The target was 8-oxo-dGTP diphosphatase from unclassified Elusimicrobiota, possibly a single domain of it.

Target sequence: MRQVALAIIRKKGKYLVEKYKDDISGIYFYKFMGGGIEEGETPQKALEREIREELKSEITSISEPQICEDEFTYLGIKREIKAFLMEAEFKNEDDYDFSQKLVYSPEGKFLSIAMWKSIEEIKAEGLQLYPRSVADKLK

Starting minibinder: GLSDRERRLLDRLRAAVDEPDPAEFVAILAAVPNPEISPEAWEVVFELADEVNARYRARYGDRDDPP

The two are predicted to dock like this:
């Protein structure tokens, strides 16, 4: 089961999320920022590395992980993940200053758009935010 | 509608979609202050970014891991 570290970062009632398209289904979805935990890496270190790679940003005030599992279909394949959710803040206040931002990691080779969304806004679009169990609990 | 400035930005991004490496696409967007891109223009950027992803995948293979 793939293990991922994900950040819950807030800005005035909204959450930092990224929007992706499933090229097979044609459906868009949202996820929290982050990525895979490497062997020997703590969830916190993985999150710091991913945010640094994706956003060129440092994070601080990183909480203890909340663990959840999720299942979804992506590119026609059923996937299972174990997610380590951590609340965090940007260390530099200037890093909050964007409405939307293109995300690209040289290792990832794929693009997404980071943005600030409330749970209500995502729900109104009719799209899913992953992991679902966490999205259902946030306000 | 899109402004003339936004149309020119999107034309540059469209041309960069054909590049084998997404670095040029990324650099063009990084040079534009975020508040100067309208929601309508961001929708087009989204579509172009998806095309970049699809071209990269077709050229260099799929990644099995979800984003």
């Amino acid at each position: 089961m793939r293990q991922v570290a994900l950040a819950i970062i807030r800005k005035k009632g909204k959450y930092l999320v990224e929007k992706y398209k499933d090229d097979i289904s044609g459906i868009y979805f949202y996820k929290f920022m982050g990525g895979g935990i490497e062997e020997g890496e703590t969830p916190q270190k993985a999150l710091e590395r991913e945010i640094r790679e994706e956003l060129k940003s440092e994070i601080t005030s990183i909480s203890e992980p909340q663990i959840c599992e999720d299942e979804f279909t992506y590119l026609g394949i059923k996937r299972e993940i174990k997610a380590f959710l951590m609340e965090a803040e940007f260390k530099n206040e200037d890093d909050y200053d964007f409405s939307q931002k293109l995300v690209y990691s040289p290792e990832g080779k794929f693009l997404s758009i980071a943005m600030w969304k409330s749970i209500e806004e995502i729900k109104a679009e009719g799209l899913q935010l992953y992991p679902r169990s966490v999205a259902d609990k946030l306000k | 509608g899109l402004s003339d400035r936004e149309r020119r930005l999107l034309d540059r991004l469209r041309a960069a979609v054909d590049e084998p490496d997404p670095a040029e696409f990324v650099a063009i967007l990084a040079a534009v202050p975020n508040p100067e891109i309208s929601p309508e223009a961001w929708e087009v950027v989204f579509e172009l970014a998806d095309e970049v992803n699809a071209r990269y995948r077709a050229r260099y293979g799929d990644r099995d891991d979800p984003p």

All structures and effects on binding described here were computed, not measured.

We began with Trp42Gln + Pro67Val. The binder's Trp42, in helix 3, lay against the target's Gln100, Lys101 and Ile113, while Pro67, at the tip of the tail, rested on the target's Tyr20, Phe29 and Tyr74. The double mutant was a poorer predicted binder, and the starting sequence remained the working design. No reliable bound arrangement emerged, so there were no new contacts to read, and this step alone could not tell us which mutation was responsible.

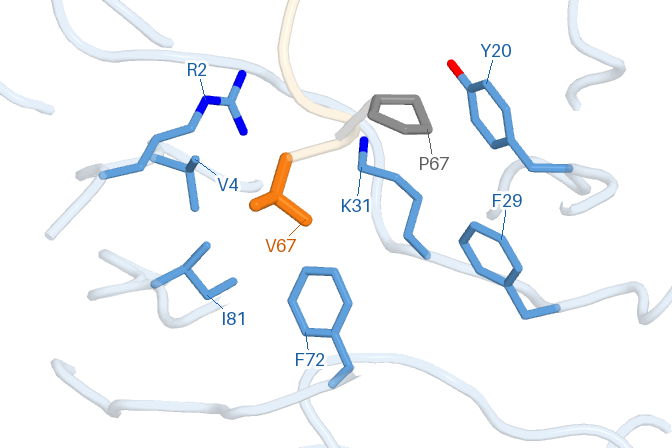
Pro67Val on the superimposed designs near the target's Tyr20, Phe29 and Phe72, with the old side chain gray, the new one orange and target residues blue. Dashes in these pictures mark polar contacts in a single prediction; only those that persist from model to model count as bonds in the text.

Next came Val26His + Pro66Gly. Val26, in helix 2, touched the target's Leu102 and Tyr104. Pro66, in the tail, leaned on the target's Phe72 and Tyr74 and made a backbone hydrogen bond to its Arg2. Together the mutations were predicted to boost binding, and both entered the working design. His26 kept valine's partners, added the target's Val103 and hydrogen-bonded to the backbone of Leu102. Gly66 retained only the bond to Arg2, and the binder's Asn34 lost its contacts. A ring that could both pack and bond to a target strand was an appealing explanation, but neither mutation was tested alone.

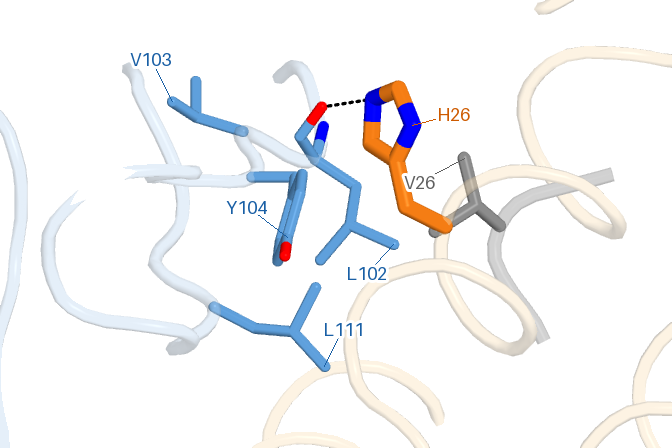
Val26His beside the target's Leu102, Val103 and Tyr104.

Then we tried Phe25Leu, at a helix 2 position where the ring sat on the target's Leu102 and Leu111. Predicted binding diminished sharply, and phenylalanine stayed. The binder shifted its pose, Leu25 met the target's Tyr104 instead, and the binder's His26 lost its backbone partner. Leucine was still hydrophobic, but probably too small to span the two target leucines and hold the helix in place.

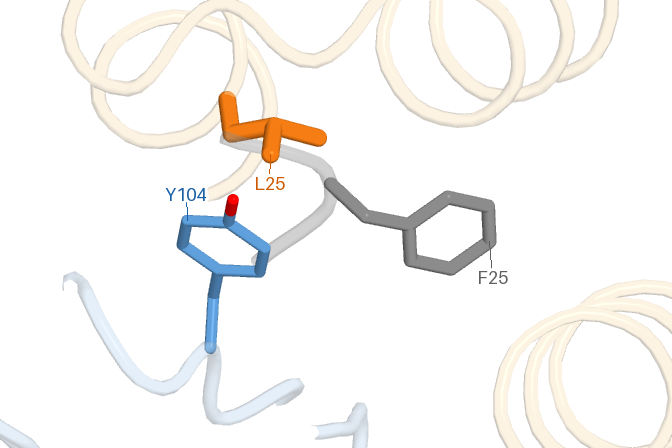
Phe25Leu on the superimposed designs, with the target's Tyr104.

Ala23Tyr enlarged a helix 2 residue that touched the target's Tyr104. The variant was about as good a predicted binder as the working design, and was not kept. The new tyrosine met the same partner, and a salt bridge appeared between the binder's Asp21 and the target's Lys109. The position apparently had room for a ring without needing one.

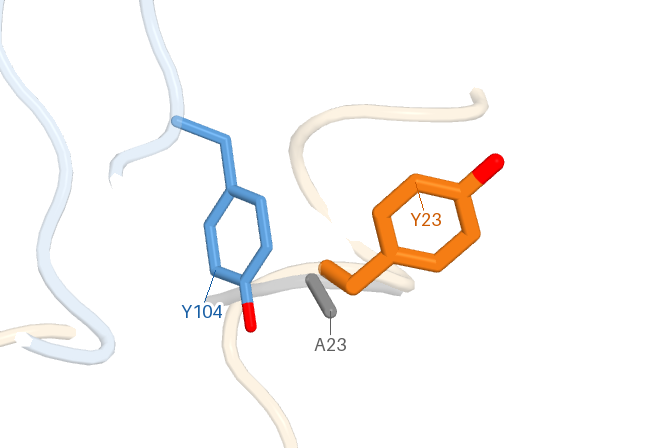
Ala23Tyr next to the target's Tyr104.

Tyr56Phe removed the hydroxyl from a helix 3 residue resting against the target's Lys109. Predicted binding hardly moved, and we retained tyrosine. Phe56 had no consistent contact with the target, which suggested that the contact with Lys109 had contributed little.

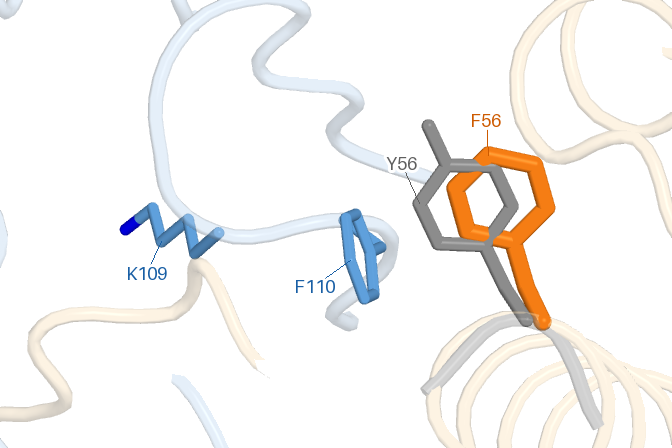
Tyr56Phe near the target's Lys109 and Phe110.

In the following step, Ala54Arg, the original alanine in helix 3 only grazed the target's Asp23. This variant was a better predicted binder and became the working design. Arg54 reached over to lie against Asp23, and a positive side chain near that acidic loop residue plausibly helped, although no salt bridge was seen. Other changes were mixed. The binder's Asp65 was no longer close to the like-charged target Glu107, but the binder's Asp50 came near Asp23 and lost its hydrogen bond to the target's Tyr28.

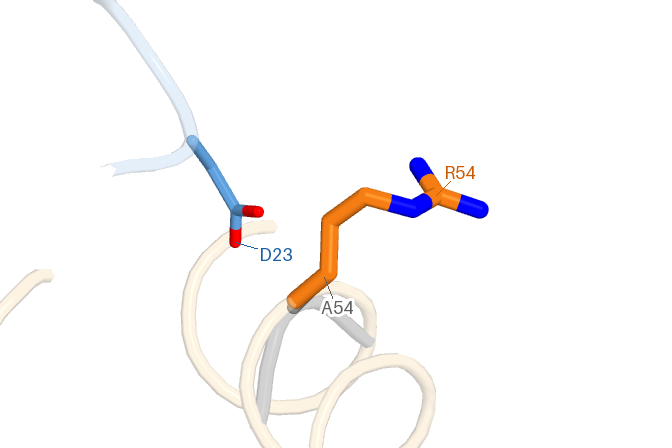
Ala54Arg with the target's Asp23.

Val52Leu added one carbon to a helix 3 side chain that packed against the target's Leu111. The result was a much poorer predicted binder, so valine remained. Leu52 still touched Leu111, but over in helix 2, the binder's His26 lost its hydrogen bond to the target's Leu102. Perhaps the fit was already snug, and the longer side chain disturbed how both helices sat.

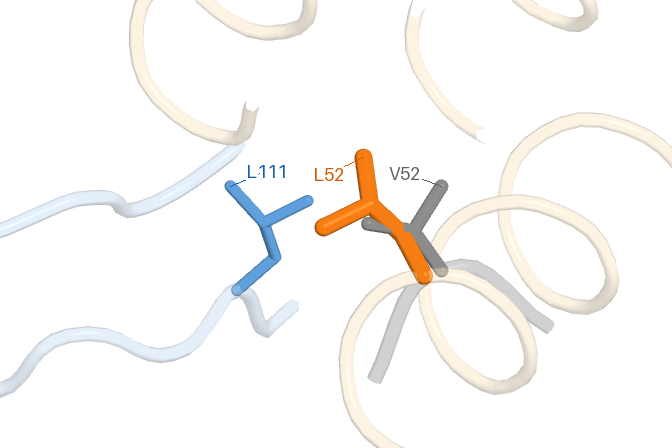
Val52Leu against the target's Leu111.

We moved to the tail for Asp64Thr. The aspartate hydrogen-bonded to the target's Tyr74 and touched both that ring and the target's Phe110. Predicted binding was essentially unchanged, and the working design stood. Thr64 merely brushed the target's Arg79, while the binder's Pro67 traded the target's Phe72 for Tyr20. The tail seemed able to rearrange at little cost.

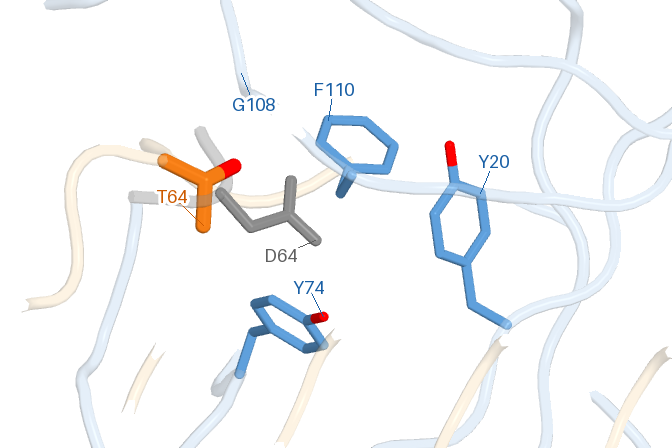
Asp64Thr among the target's Tyr20, Tyr74 and Phe110.

Phe46Gln replaced a helix 3 ring that lay on the target's Lys19, Tyr28 and Ile113. It was predicted to boost binding, and we carried it forward. Gln46 kept Tyr28 and Ile113 but let go of Lys19. One turn along the helix, the binder's Asp50 regained its hydrogen bond to Tyr28, packed against that ring and was no longer close to the target's Asp23. A slimmer, polar side chain may have suited this partly polar surface and given Asp50 room to settle.

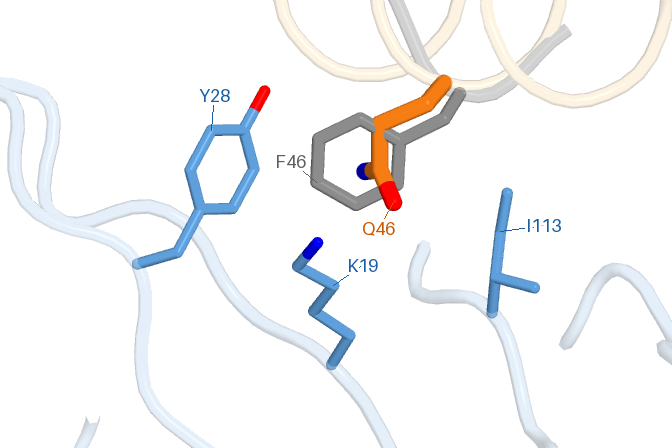
Phe46Gln with the target's Lys19, Tyr28 and Ile113.

Pro22Tyr + His26Trp changed two positions in helix 2. Pro22 nestled against the target's Tyr104, Lys109 and Leu111, and His26 lay along the target's Leu102, Val103 and Tyr104, bonded to the backbone of Leu102. The pair was predicted to diminish binding greatly and was dropped. The variant could not be placed on the target with confidence. Two larger rings may have overcrowded a close-fitting surface, though either alone might have done the damage.

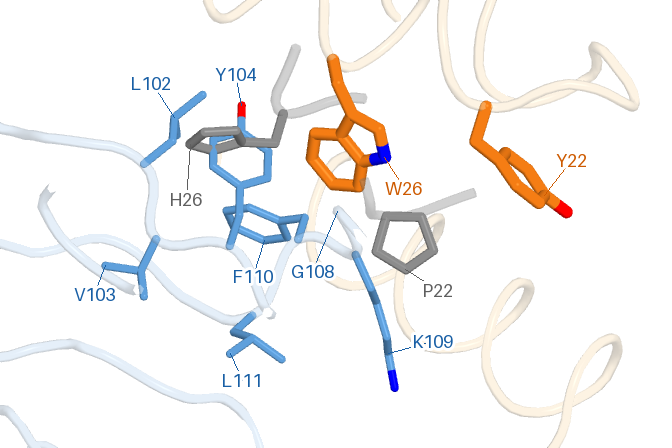
Pro22Tyr + His26Trp near the target's Leu102, Val103, Tyr104, Lys109 and Leu111.

We returned to position 42 with Trp42Met. By now the tryptophan covered the target's Gln100, Lys101, Leu102 and Ile113. Methionine made for a far poorer predicted binder, and tryptophan stayed. Met42 reached only Gln100. A flexible hydrophobic chain apparently could not replace the broad, flat indole, a reading that also fitted the earlier variant with glutamine here.

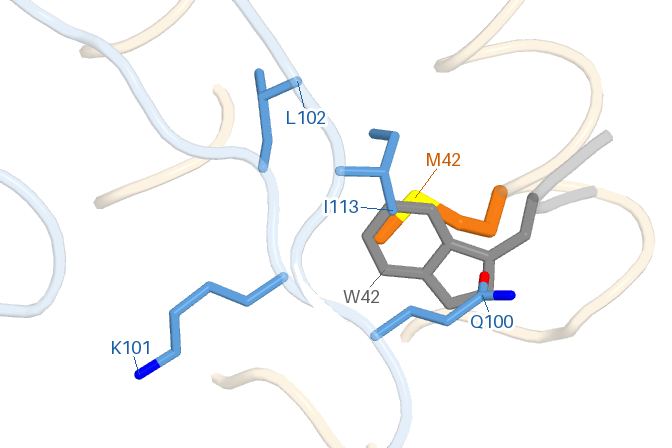
Trp42Met with the target's Gln100, Lys101, Leu102 and Ile113.

Asn53Glu altered a helix 3 residue that packed against the target's Phe110 and Leu111 and hydrogen-bonded to the backbone of Leu111. Predicted binding fell steeply, so we kept asparagine. With no trustworthy complex to inspect, the reason had to come from chemistry. Glutamate was longer, lacked the amide's hydrogen bond donor and would have brought a charge against a hydrophobic patch.

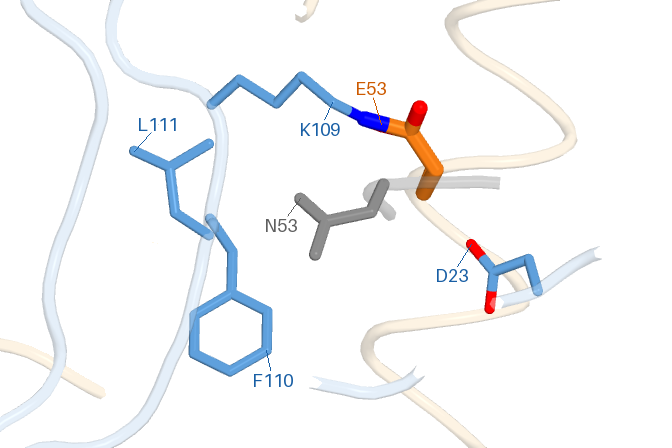
Asn53Glu near the target's Phe110 and Leu111.

Another step combined Leu29Lys + Asp64Ser. Leu29, in helix 2, rested on the target's Leu102. Asp64 hydrogen-bonded to the target's Tyr74 and made a backbone hydrogen bond with its Arg79. This was a much poorer predicted binder, and neither mutation was adopted. Lys29 left Leu102 and bonded to the backbone of the target's Glu53 and Glu54, while Ser64 touched the target's Gly108 and Phe110. Since threonine had been tolerated at position 64, losing the hydrophobic leucine was the likelier cause, though it was not isolated.

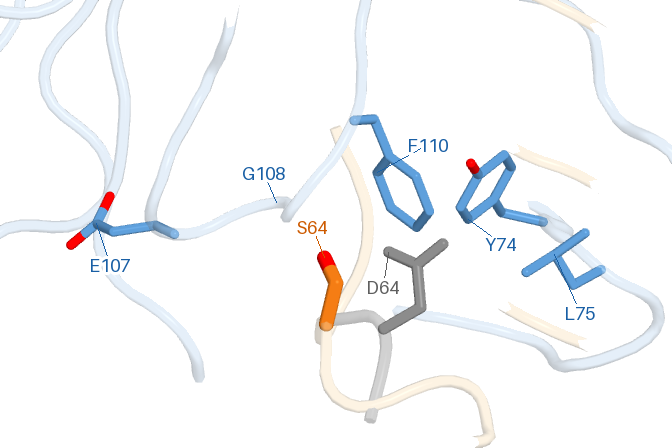
Asp64Ser near the target's Tyr74, Gly108 and Phe110.

Pro67Val then came up on its own, with the proline now touching the target's Tyr20, Phe29, Lys31 and Tyr74. It made no appreciable difference to predicted binding, and proline remained. Val67 kept the aromatic partners and exchanged Lys31 for the target's Phe72, so either compact hydrophobic residue seemed to serve. That pointed to Trp42Gln as the trouble in the first step, although the design had changed in between.

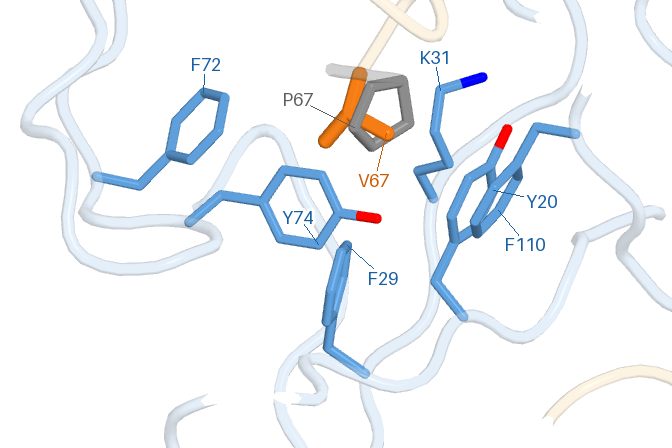
Pro67Val among the target's Tyr20, Phe29, Lys31, Phe72 and Tyr74.

Next door, Gly66Trp replaced a tail residue that only skimmed the target's Arg2, Tyr74 and Arg79. The variant was a comparable predicted binder, and we stayed with glycine. Trp66 lay against the target's Arg2 and Lys31, yet the added contact brought no clear benefit, perhaps because the tail was only loosely held.

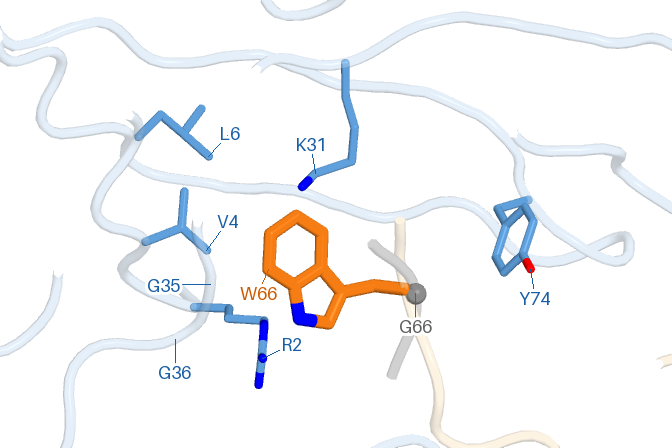
Gly66Trp with the target's Arg2, Lys31 and Tyr74.

Phe25Ser + Arg57Phe touched both interface helices. Phe25 bridged the target's Leu102 and Leu111. Arg57, in helix 3, formed a salt bridge with the target's Asp23, hydrogen-bonded to its Tyr74 and packed on its Leu75. The combination was predicted to diminish binding and was set aside. Ser25 made no lasting contact, Phe57 kept only Leu75, and the binder's Pro22 lost its partners. Removing the ring at position 25 had been costly before, so we could not tell how much the lost salt bridge mattered.

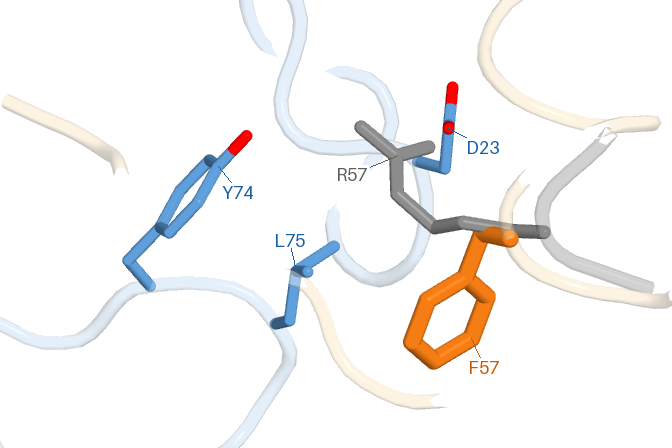
Arg57Phe near the target's Asp23, Tyr74 and Leu75.

Arg54Lys exchanged one positive side chain for another where helix 3 met the target's Asp23. Predicted binding stayed about level, and arginine was retained. Lys54 lay against the same aspartate, suggesting that length and positive charge mattered more than arginine's particular shape.

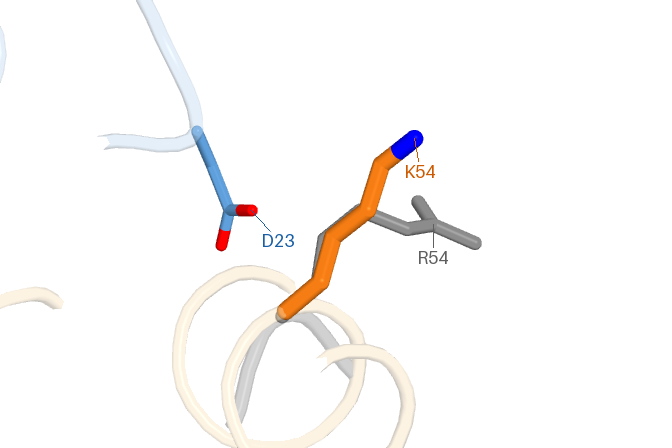
Arg54Lys with the target's Asp23.

Asp50Lys reversed the charge of a helix 3 residue that touched the target's Lys21 and Tyr28 and hydrogen-bonded to the latter. It was predicted to diminish binding severely and was not taken up. No dependable pose was found. Lysine would probably have been repelled by Lys21, and it could not have accepted a hydrogen bond from Tyr28.

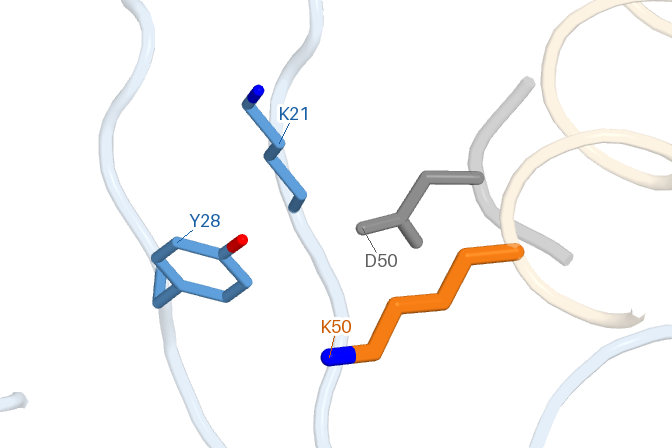
Asp50Lys near the target's Lys21 and Tyr28.

The best design overall therefore carried Val26His + Phe46Gln + Ala54Arg + Pro66Gly. It was a far better predicted binder than the starting sequence, with a confidently modelled interface.

Final minibinder: GLSDRERRLLDRLRAAVDEPDPAEFHAILAAVPNPEISPEAWEVVQELADEVNRRYRARYGDRDDGP

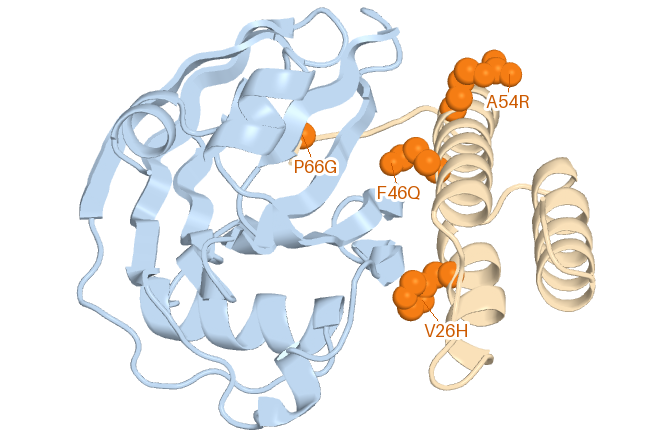
The whole final complex, with the target pale blue, the binder pale orange and the side chains that differ from the start as orange spheres.

So what did this target want? Above all, the predictions favored a close fit over the strands bearing its Leu102, Tyr104, Leu111 and Ile113. On the binder, that meant broad aromatic side chains at Phe25 and Trp42, a compact valine at 52 and probably a hydrophobic residue at 29. They also favored polar groups able to bond to the target's backbone, namely Asn53 and, on less direct evidence, His26.

Around that core, the predictions favored matching the local charge. The binder's Asp50 suited the target's Lys21 and Tyr28, with glutamine preferred to phenylalanine nearby at 46. Arginine or lysine at 54 suited the target's Asp23, which also paired with the binder's Arg57. Binder positions 23 and 56 and tail positions 64, 66 and 67 tolerated the single mutations tried but gained nothing clear from them.

The changes to avoid, by these predictions, were shrinking the binder's rings at 25 and 42, lengthening Val52, enlarging 22 and 26 together, and placing a negative charge at 53 or a positive one at 50, and probably at 29.